A proline in a loop of the target, the alphaproteobacterial UPF0311 protein WYH_01191, lies against a phenylalanine and a histidine of an 82-residue minibinder.

Target sequence: MTDSTQPAFKTCDHPFAPQMEFAFTVDIDLTRPVWVEPSSMGSTRAGIWAAQGTFEGPRIKGRVLPMSGGDFPLLRPNGVIDFDARYFLEADDGTVIYLQSRGYRWAEGDAMERMARNEPVAHDEYYMRVSPKFDVPEGPHDWLGKHIFIGVAEKLPQANRIHYFKVL

Starting binder: GKTAWFKVDGYPAAARIKKNGNAYLQASPLASDETELAVAEKLAKQFEKEEGKKYKMLSFKVKPFENDGETWKHYEVFLKPA

Computed backbone of the complex, before any changes:
């Protein structure tokens, strides 16, 4: 039985606080990692390919192009996973979209270790956020190429689920 | 939301209870010959026992994965208060 104390939520009332709009959720199946250990950049680098996946939202849906890229993070000495992802999506209309994404995953306590053992962790036990940048042709999906996005991610066994939000 | 942690058949399970009372459960046992529905229902039943409350299952998702030469299944179970 887990006993938790929650801090009070704060709303941002700053006059320039950004507004966000849900864009789409991607579900990505991941390959097992390969390692550069030690990395010449320090610590350890992982290679984790986007094996396949799907995405869906109110304005766009499609698939993650299988084995089209992946995430090649640096596992920093302080326990932060520093994401460095590149892969391709294909919308249902056949439009191919490239993305680059940076971000971080870290946790207090033992949640990172439990994730590594394929043990469940609750979403509020860790921080996992990404910032994608999309390269997309002009047309029905080009709003992806001219807005800032934030991704809120869930870590699943050998998979990621990422909810993308457009900054208005 | 609140987080709860419990076990089903010796496997760790986690739950998040949302402000509206709905619950989200996770567990990743080894694949077995039980039906996926049976495992999802077992997870929900143990959670009800831990919380002392009844729930209705809205849906569940199952995704297999390979680890150390064995097949495991990740369950996500979505509940609302009965």
């Amino acid at each position: 039985m887990t006993d938790s104390t929650q801090p009070a939520f704060k709303t941002c009332d700053h006059p320039f606080a950004p507004q966000m709009e849900f864009a789409f959720t991607v579900d990505i199946d991941l390959t097992r990692p390969v390692w550069v250990e030690p990395s010449s950049m320090g610590s350890t680098r992982a290679g984790i390919w986007a094996a396949q996946g799907t995405f869906e939202g109110p304005r766009i849906k499609g698939r993650v192009l299988p084995m089209s890229g992946g995430d090649f993070p640096l596992l920093r000495p302080n326990g932060v996973i520093d994401f460095d992802a590149r892969y391709f999506l294909e919308a249902d209309d056949g439009t191919v979209i490239y993305l680059q994404s940076r971000g971080y995953r870290w946790a207090e306590g033992d949640a990172m270790e439990r994730m590594a053992r394929n043990e469940p962790v609750a979403h509020d036990e860790y921080y996992m956020r990404v910032s994608p940048k999309f390269d997309v042709p002009e047309g029905p999906h080009d709003w992806l190429g001219k807005h800032i996005f934030i991704g809120v991610a869930e870590k699943l066994p050998q998979a990621n689920r990422i909810h993308y939000f457009k900054v208005l | 939301g609140k987080t709860a942690w419990f076990k089903v058949d010796g496997y760790p399970a986690a739950a998040r209870i949302k402000k509206n009372g709905n619950a989200y459960l996770q567990a990743s046992p080894l694949a077995s010959d039980e039906t996926e529905l049976a495992v999802a229902e077992k997870l929900a039943k143990q959670f009800e026992k831990e919380e002392g409350k009844k729930y209705k299952m809205l849906s569940f998702k199952v995704k297999p994965f390979e680890n150390d030469g064995e097949t495991w299944k990740h369950y996500e179970v979505f509940l609302k208060p009965a």

That proline is Pro157, and the site also includes the target's loop from Asn118 to Ala122 and nearby charged residues. Every structure and outcome here is computed, and none has been confirmed by experiment. Each step is compared with the working design, the best variant so far.

Does changing the binder's Trp5 to Arg push affinity up or down? Up, by prediction. In the first strand, tryptophan has no steady target contact, whereas arginine forms a salt bridge with the target's Asp110 and rests against its Arg114. The new pairing plausibly outweighs both that nearby positive charge and the loss of binder Thr3's hydrogen bond to target Asp124. Arg5 is kept.

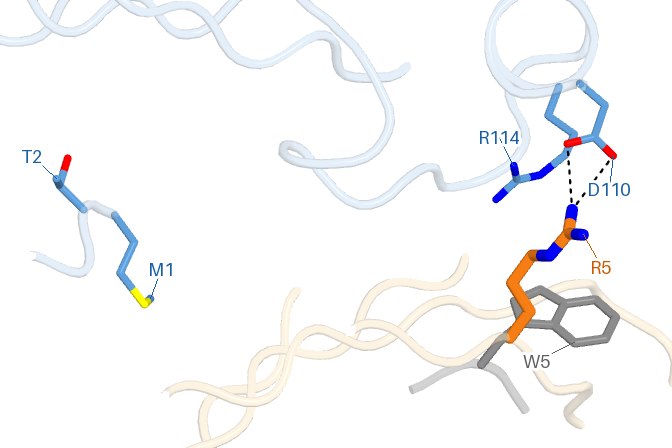
Trp5 to Arg, with the old side chain gray, the new one orange, and target residues, including Asp110 and Arg114, blue. Only one of the repeated predictions is pictured each time, with dashes for its possible hydrogen bonds; a bond that most other predictions lack is treated as absent in the text.

Is the Gly1 to Trp variant an improvement on the working design? No, it is predicted to be on par. The binder's terminal glycine only grazes target Asp124, while tryptophan lies against target His123. Contacts elsewhere are traded, perhaps evenly: binder Thr3 regains its hydrogen bond, for instance, but Arg5 loses its salt bridge. Gly1 stays.

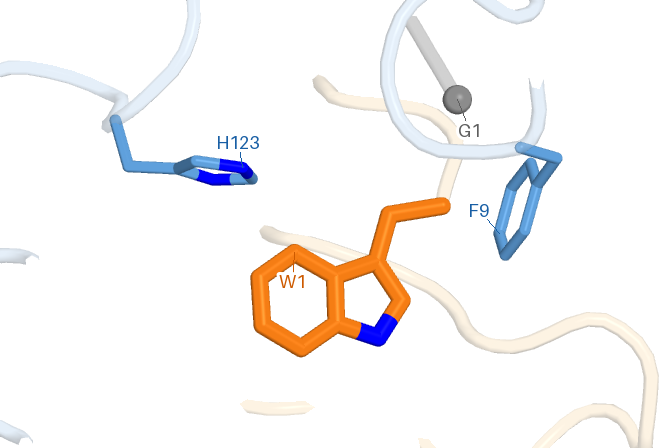
Gly1 to Trp, with the target's Phe9 and His123.

Does Gln26 to Trp improve binding, or is it a liability? It is a large predicted liability. From the binder's third strand, glutamine rests on target Pro120 and hydrogen-bonds to the backbone of Val121. The tryptophan variant cannot be placed reliably on the target, so a poor fit for its bulky ring is only an inference. Gln26 stays.

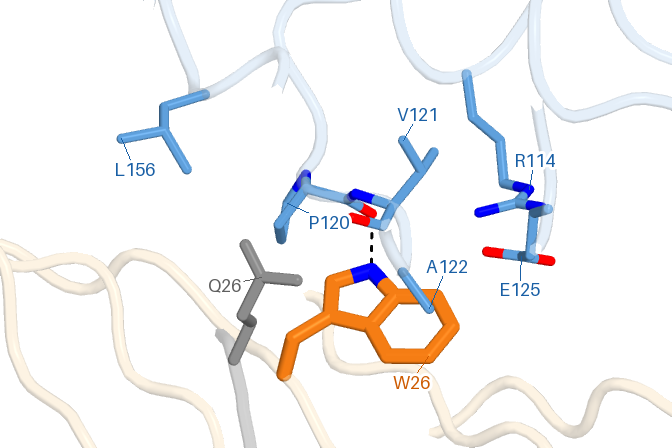
Gln26 to Trp, with target residues including Pro120, Val121 and Ala122.

Does Arg5 to Tyr give the binder better affinity? No, expected affinity is about equal. Tyrosine exchanges the bridge to target Asp110 for hydrogen bonds to Arg114 and Glu125, and leans on the latter. Both arginine and tyrosine find polar partners where tryptophan finds none, which may explain the tie. The working design retains Arg5.

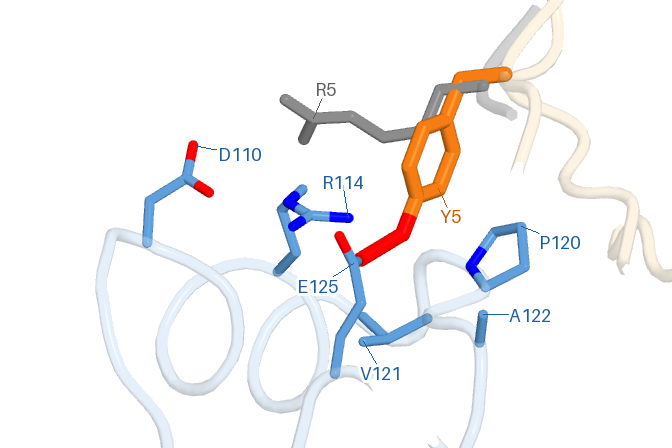
Arg5 to Tyr, with target residues including Asp110, Arg114 and Glu125.

How does binding shift, if at all, with Thr3 to Ser and Ser28 to Asn together? It shifts upward in the model. In the binder's first strand, threonine sits against target Ala122, which serine merely brushes. In a binder loop, Asn28 replaces glancing contacts with a hydrogen bond to the backbone of target Asn118. Neither change can be credited alone, and both are carried forward.

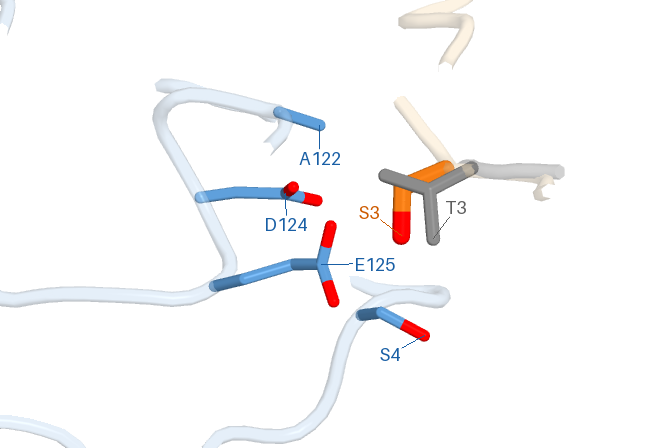
Thr3 to Ser, with target residues including Ala122, Asp124 and Glu125.

Would you expect His74 to Asn to raise or lower the binder's affinity? Neither, the prediction suggests. Both side chains reach from the fifth strand to target Pro157, so this contact apparently needs no ring. His74 remains.

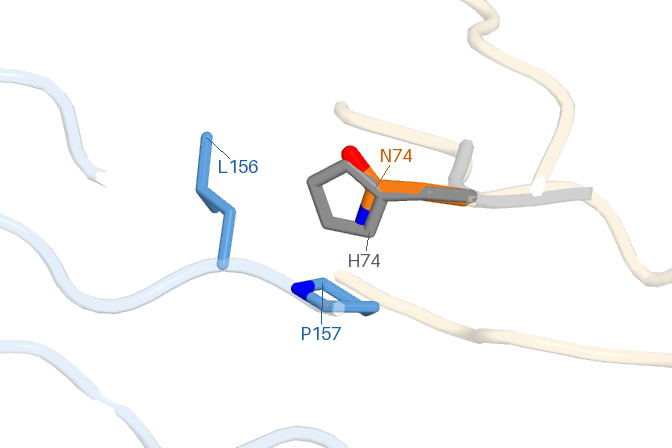
His74 to Asn, with the target's Leu156 and Pro157.

Is a binder with Asn28 to Trp and His74 to Ile an improvement? No, predicted binding falls sharply. Tryptophan spreads over the target's Glu119, Pro120, Leu156 and Pro157 but gives up the bond to Asn118. Isoleucine leaves Pro157 and scarcely reaches Leu156, and binder Arg16 loses its salt bridge to target Asp124. Added hydrophobic surface evidently guarantees nothing, though either change could be responsible. Both are dropped.

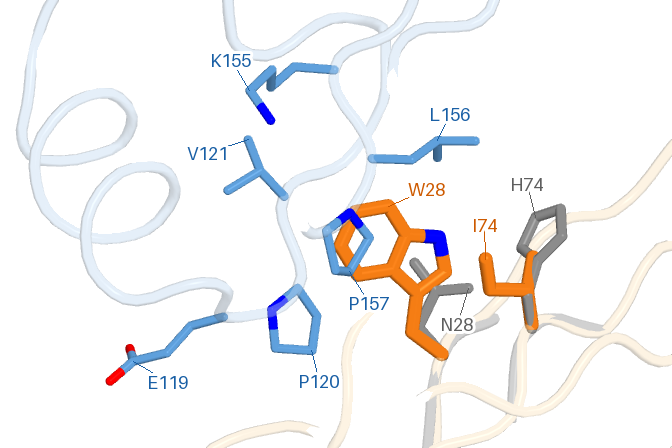
Asn28 to Trp and His74 to Ile, with the old binder laid onto the new pose near target Glu119, Pro120, Leu156 and Pro157.

Does Arg16 to Asp help binding or hinder it? It is predicted to help. Arginine, in the binder's second strand, lies against target His123 and forms a salt bridge with Asp124. Aspartate puts a like charge near Asp124, yet nestles against Ala122 and His123 and hydrogen-bonds to the His123 backbone. Binder Ser3 also gains a backbone hydrogen bond to Asp124. A close fit may matter more here than complementary charge. Asp16 joins the working design.

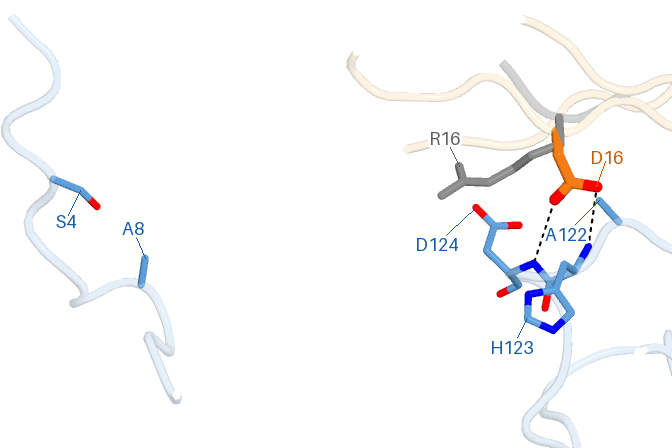
Arg16 to Asp, with target residues including Ala122, His123 and Asp124.

Does Lys2 to Ser bring better affinity than the working design has? No, computed affinity is much the same. Either residue, in the binder's first strand, only skims target Asp124. A new salt bridge from binder Arg5 to target Glu125 brings no evident benefit, and Lys2 stays.

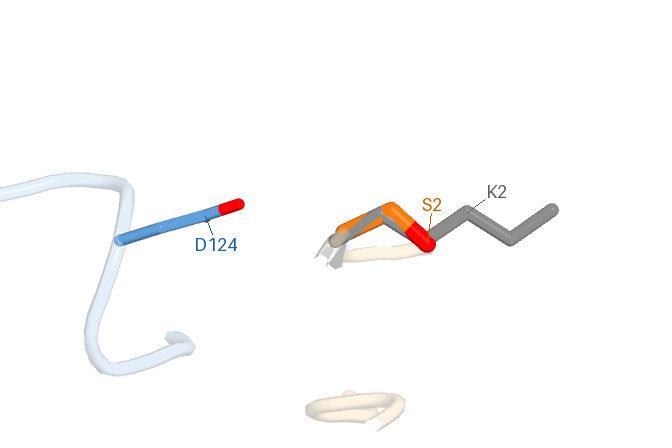
Lys2 to Ser, with the target's Asp124.

Can you tell how binding shifts with Lys2 to Ile? In the model, it hardly moves. Isoleucine brushes the target's Thr5, Gln6 and Phe9 as well as Asp124, probably too lightly to matter. Binder Lys19 gains contact with Phe9 while Ser3 loses its backbone bond. The change is set aside.

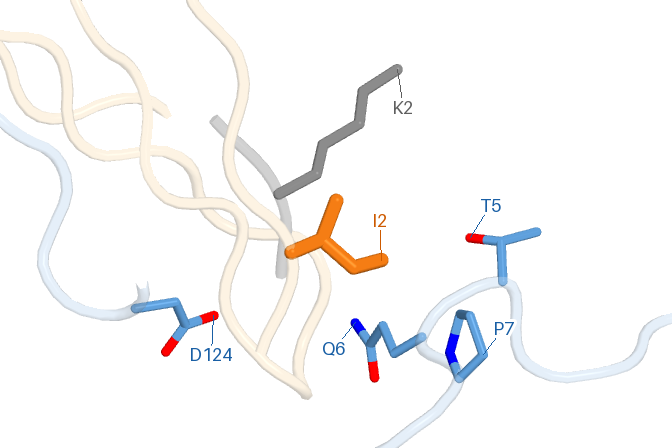
Lys2 to Ile, with the target's Thr5, Gln6, Pro7 and Asp124.

Do Lys2 to Asn and His74 to Val move affinity up or down? Neither way, by prediction. The binder's Asn2 makes a backbone hydrogen bond to target Asp124, and valine keeps histidine's contact with target Pro157, though not with Leu156. New bonds to target His123 may offset the loss of binder Gln26's bond to Val121. Neither change is kept.

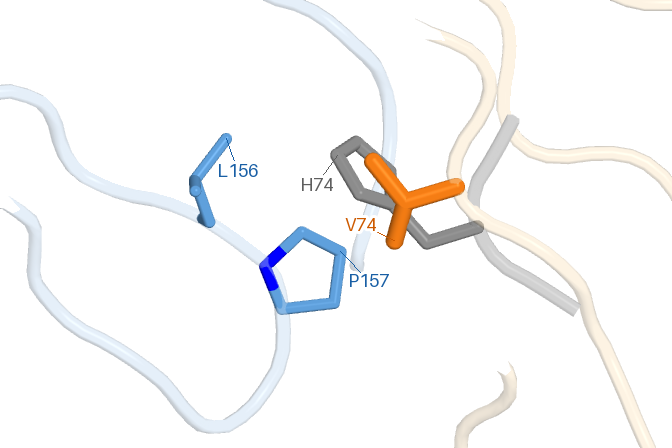
His74 to Val, with the target's Leu156 and Pro157.

Is Lys2 to Glu with Glu66 to Arg an advance on the working design? No, modelled binding is level. Binder position 2 still just grazes target Asp124, and position 66, in the fourth strand, bonds to target Gln158 through its backbone. Both charge reversals are probably tolerated because neither side chain is closely engaged. The working design is unchanged.

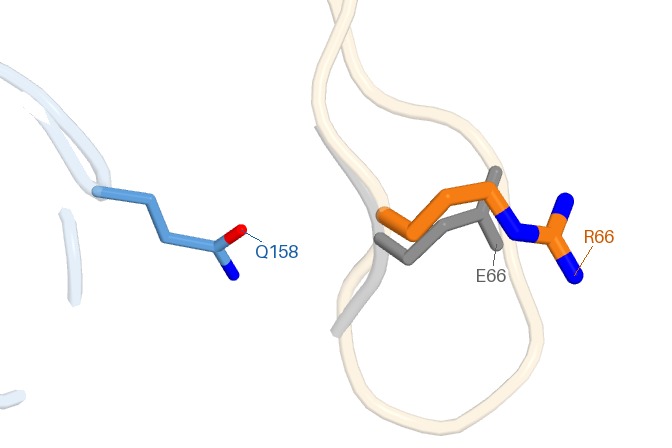
Glu66 to Arg, with the target's Gln158.

Do Lys63 to Gln and Phe65 to Asn improve binding, or are they a liability? They are a severe liability in the prediction. Both lie in the binder's fourth strand. Neutral glutamine loses the salt bridge to target Asp29, and asparagine cannot reproduce the phenyl ring's packing against target Asn118 and Pro157. Binder Trp72 takes up those packing contacts without rescuing the design, and Glu66 loses its backbone bond. The blame cannot be divided, and both changes are dropped.

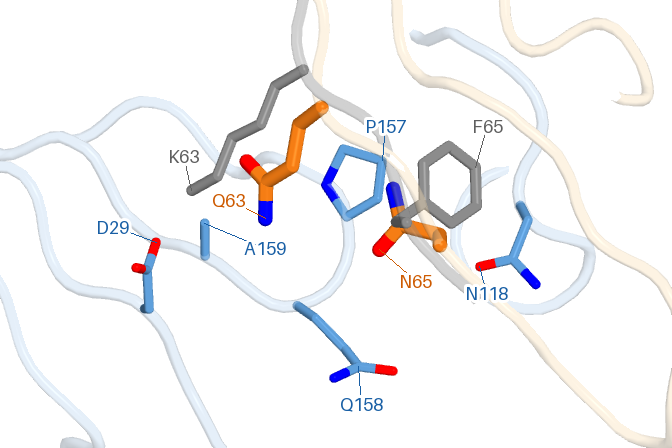
Phe65 to Asn and Lys63 to Gln, with target residues including Asp29, Asn118 and Pro157.

Does Lys63 to Arg give the binder better affinity? No, about equal affinity is predicted. Arginine preserves the bridge to target Asp29 and adds hydrogen bonds to the backbone of Pro157 and Gln158. The tie suggests that the shared positive charge is what counts. Lys63 stays.

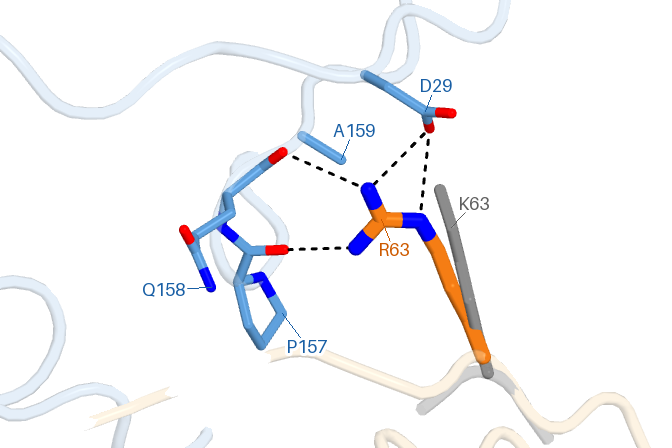
Lys63 to Arg, with target residues including Asp29, Pro157 and Gln158.

Which way, if any, does binding shift with Ser3 to Thr and Glu76 to Val? Far downward, as computed. Threonine replaces the binder serine's hydrogen bonds to target Asp124 with packing against Ala122, Asp124 and Glu125. Valine, in the fifth strand, loses glutamate's salt bridge to target Arg161 and finds no steady partner. Either loss could contribute, and neither change is kept.

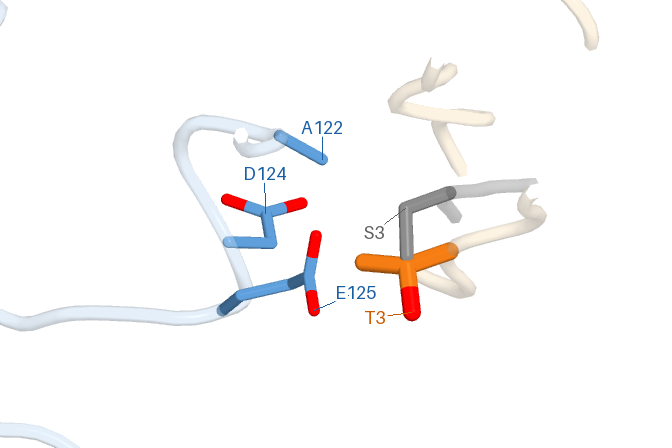
Ser3 to Thr, with the target's Ala122, Asp124 and Glu125.

Does returning the binder's Asn28 to Ser push affinity up or down? Neither, it seems from the prediction. Serine gives up the bond to the backbone of target Asn118 and only brushes Asn118 and Pro157. That bond looks dispensable, hinting that Ser3 drives the earlier paired gain, although position 16 now differs too. Asn28 remains.

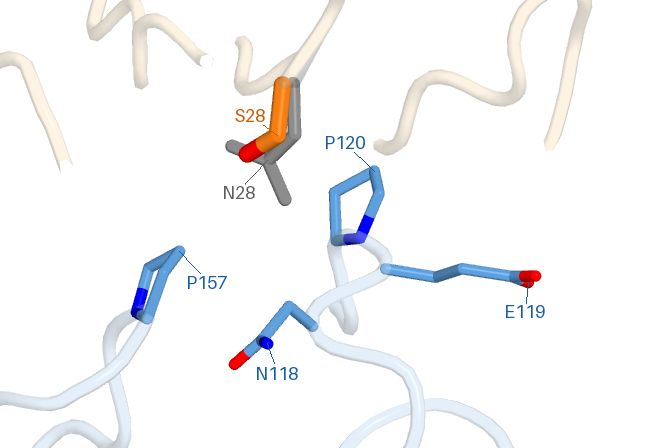
Asn28 to Ser, with the target's Asn118, Glu119, Pro120 and Pro157.

The best design overall carries Thr3 to Ser, Trp5 to Arg, Arg16 to Asp and Ser28 to Asn. Its interface is modelled with confidence, and its predicted binding is far better than the start's.

Final binder: GKSARFKVDGYPAAADIKKNGNAYLQANPLASDETELAVAEKLAKQFEKEEGKKYKMLSFKVKPFENDGETWKHYEVFLKPA

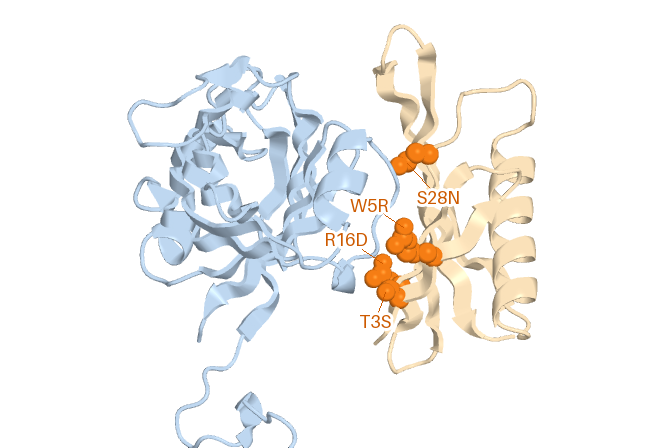
The final complex, with the target pale blue, the binder pale orange, and side chains that differ from the start as orange spheres.

Against this target, the predictions favor well-fitted polar side chains along its stretch from Val121 to Asp124: glutamine at binder position 26 and aspartate at 16 to bond with the backbone, and probably serine at 3. Position 5 suits a long side chain with a polar tip, arginine or tyrosine. On evidence that rests mainly on paired changes, they also favor a positive charge at 63 for target Asp29, phenylalanine at 65 against target Asn118 and Pro157, and glutamate at 76 for target Arg161.

Binder positions 1, 2 and 66 tolerate the changes tried, 28 accepts serine or asparagine, and 74 accepts histidine, asparagine or valine, all of which reach Pro157. The predictions argue against tryptophan at 26, against tryptophan at 28 combined with isoleucine at 74, and against combinations that strip away the salt bridges at 63 or 76 along with other close contacts.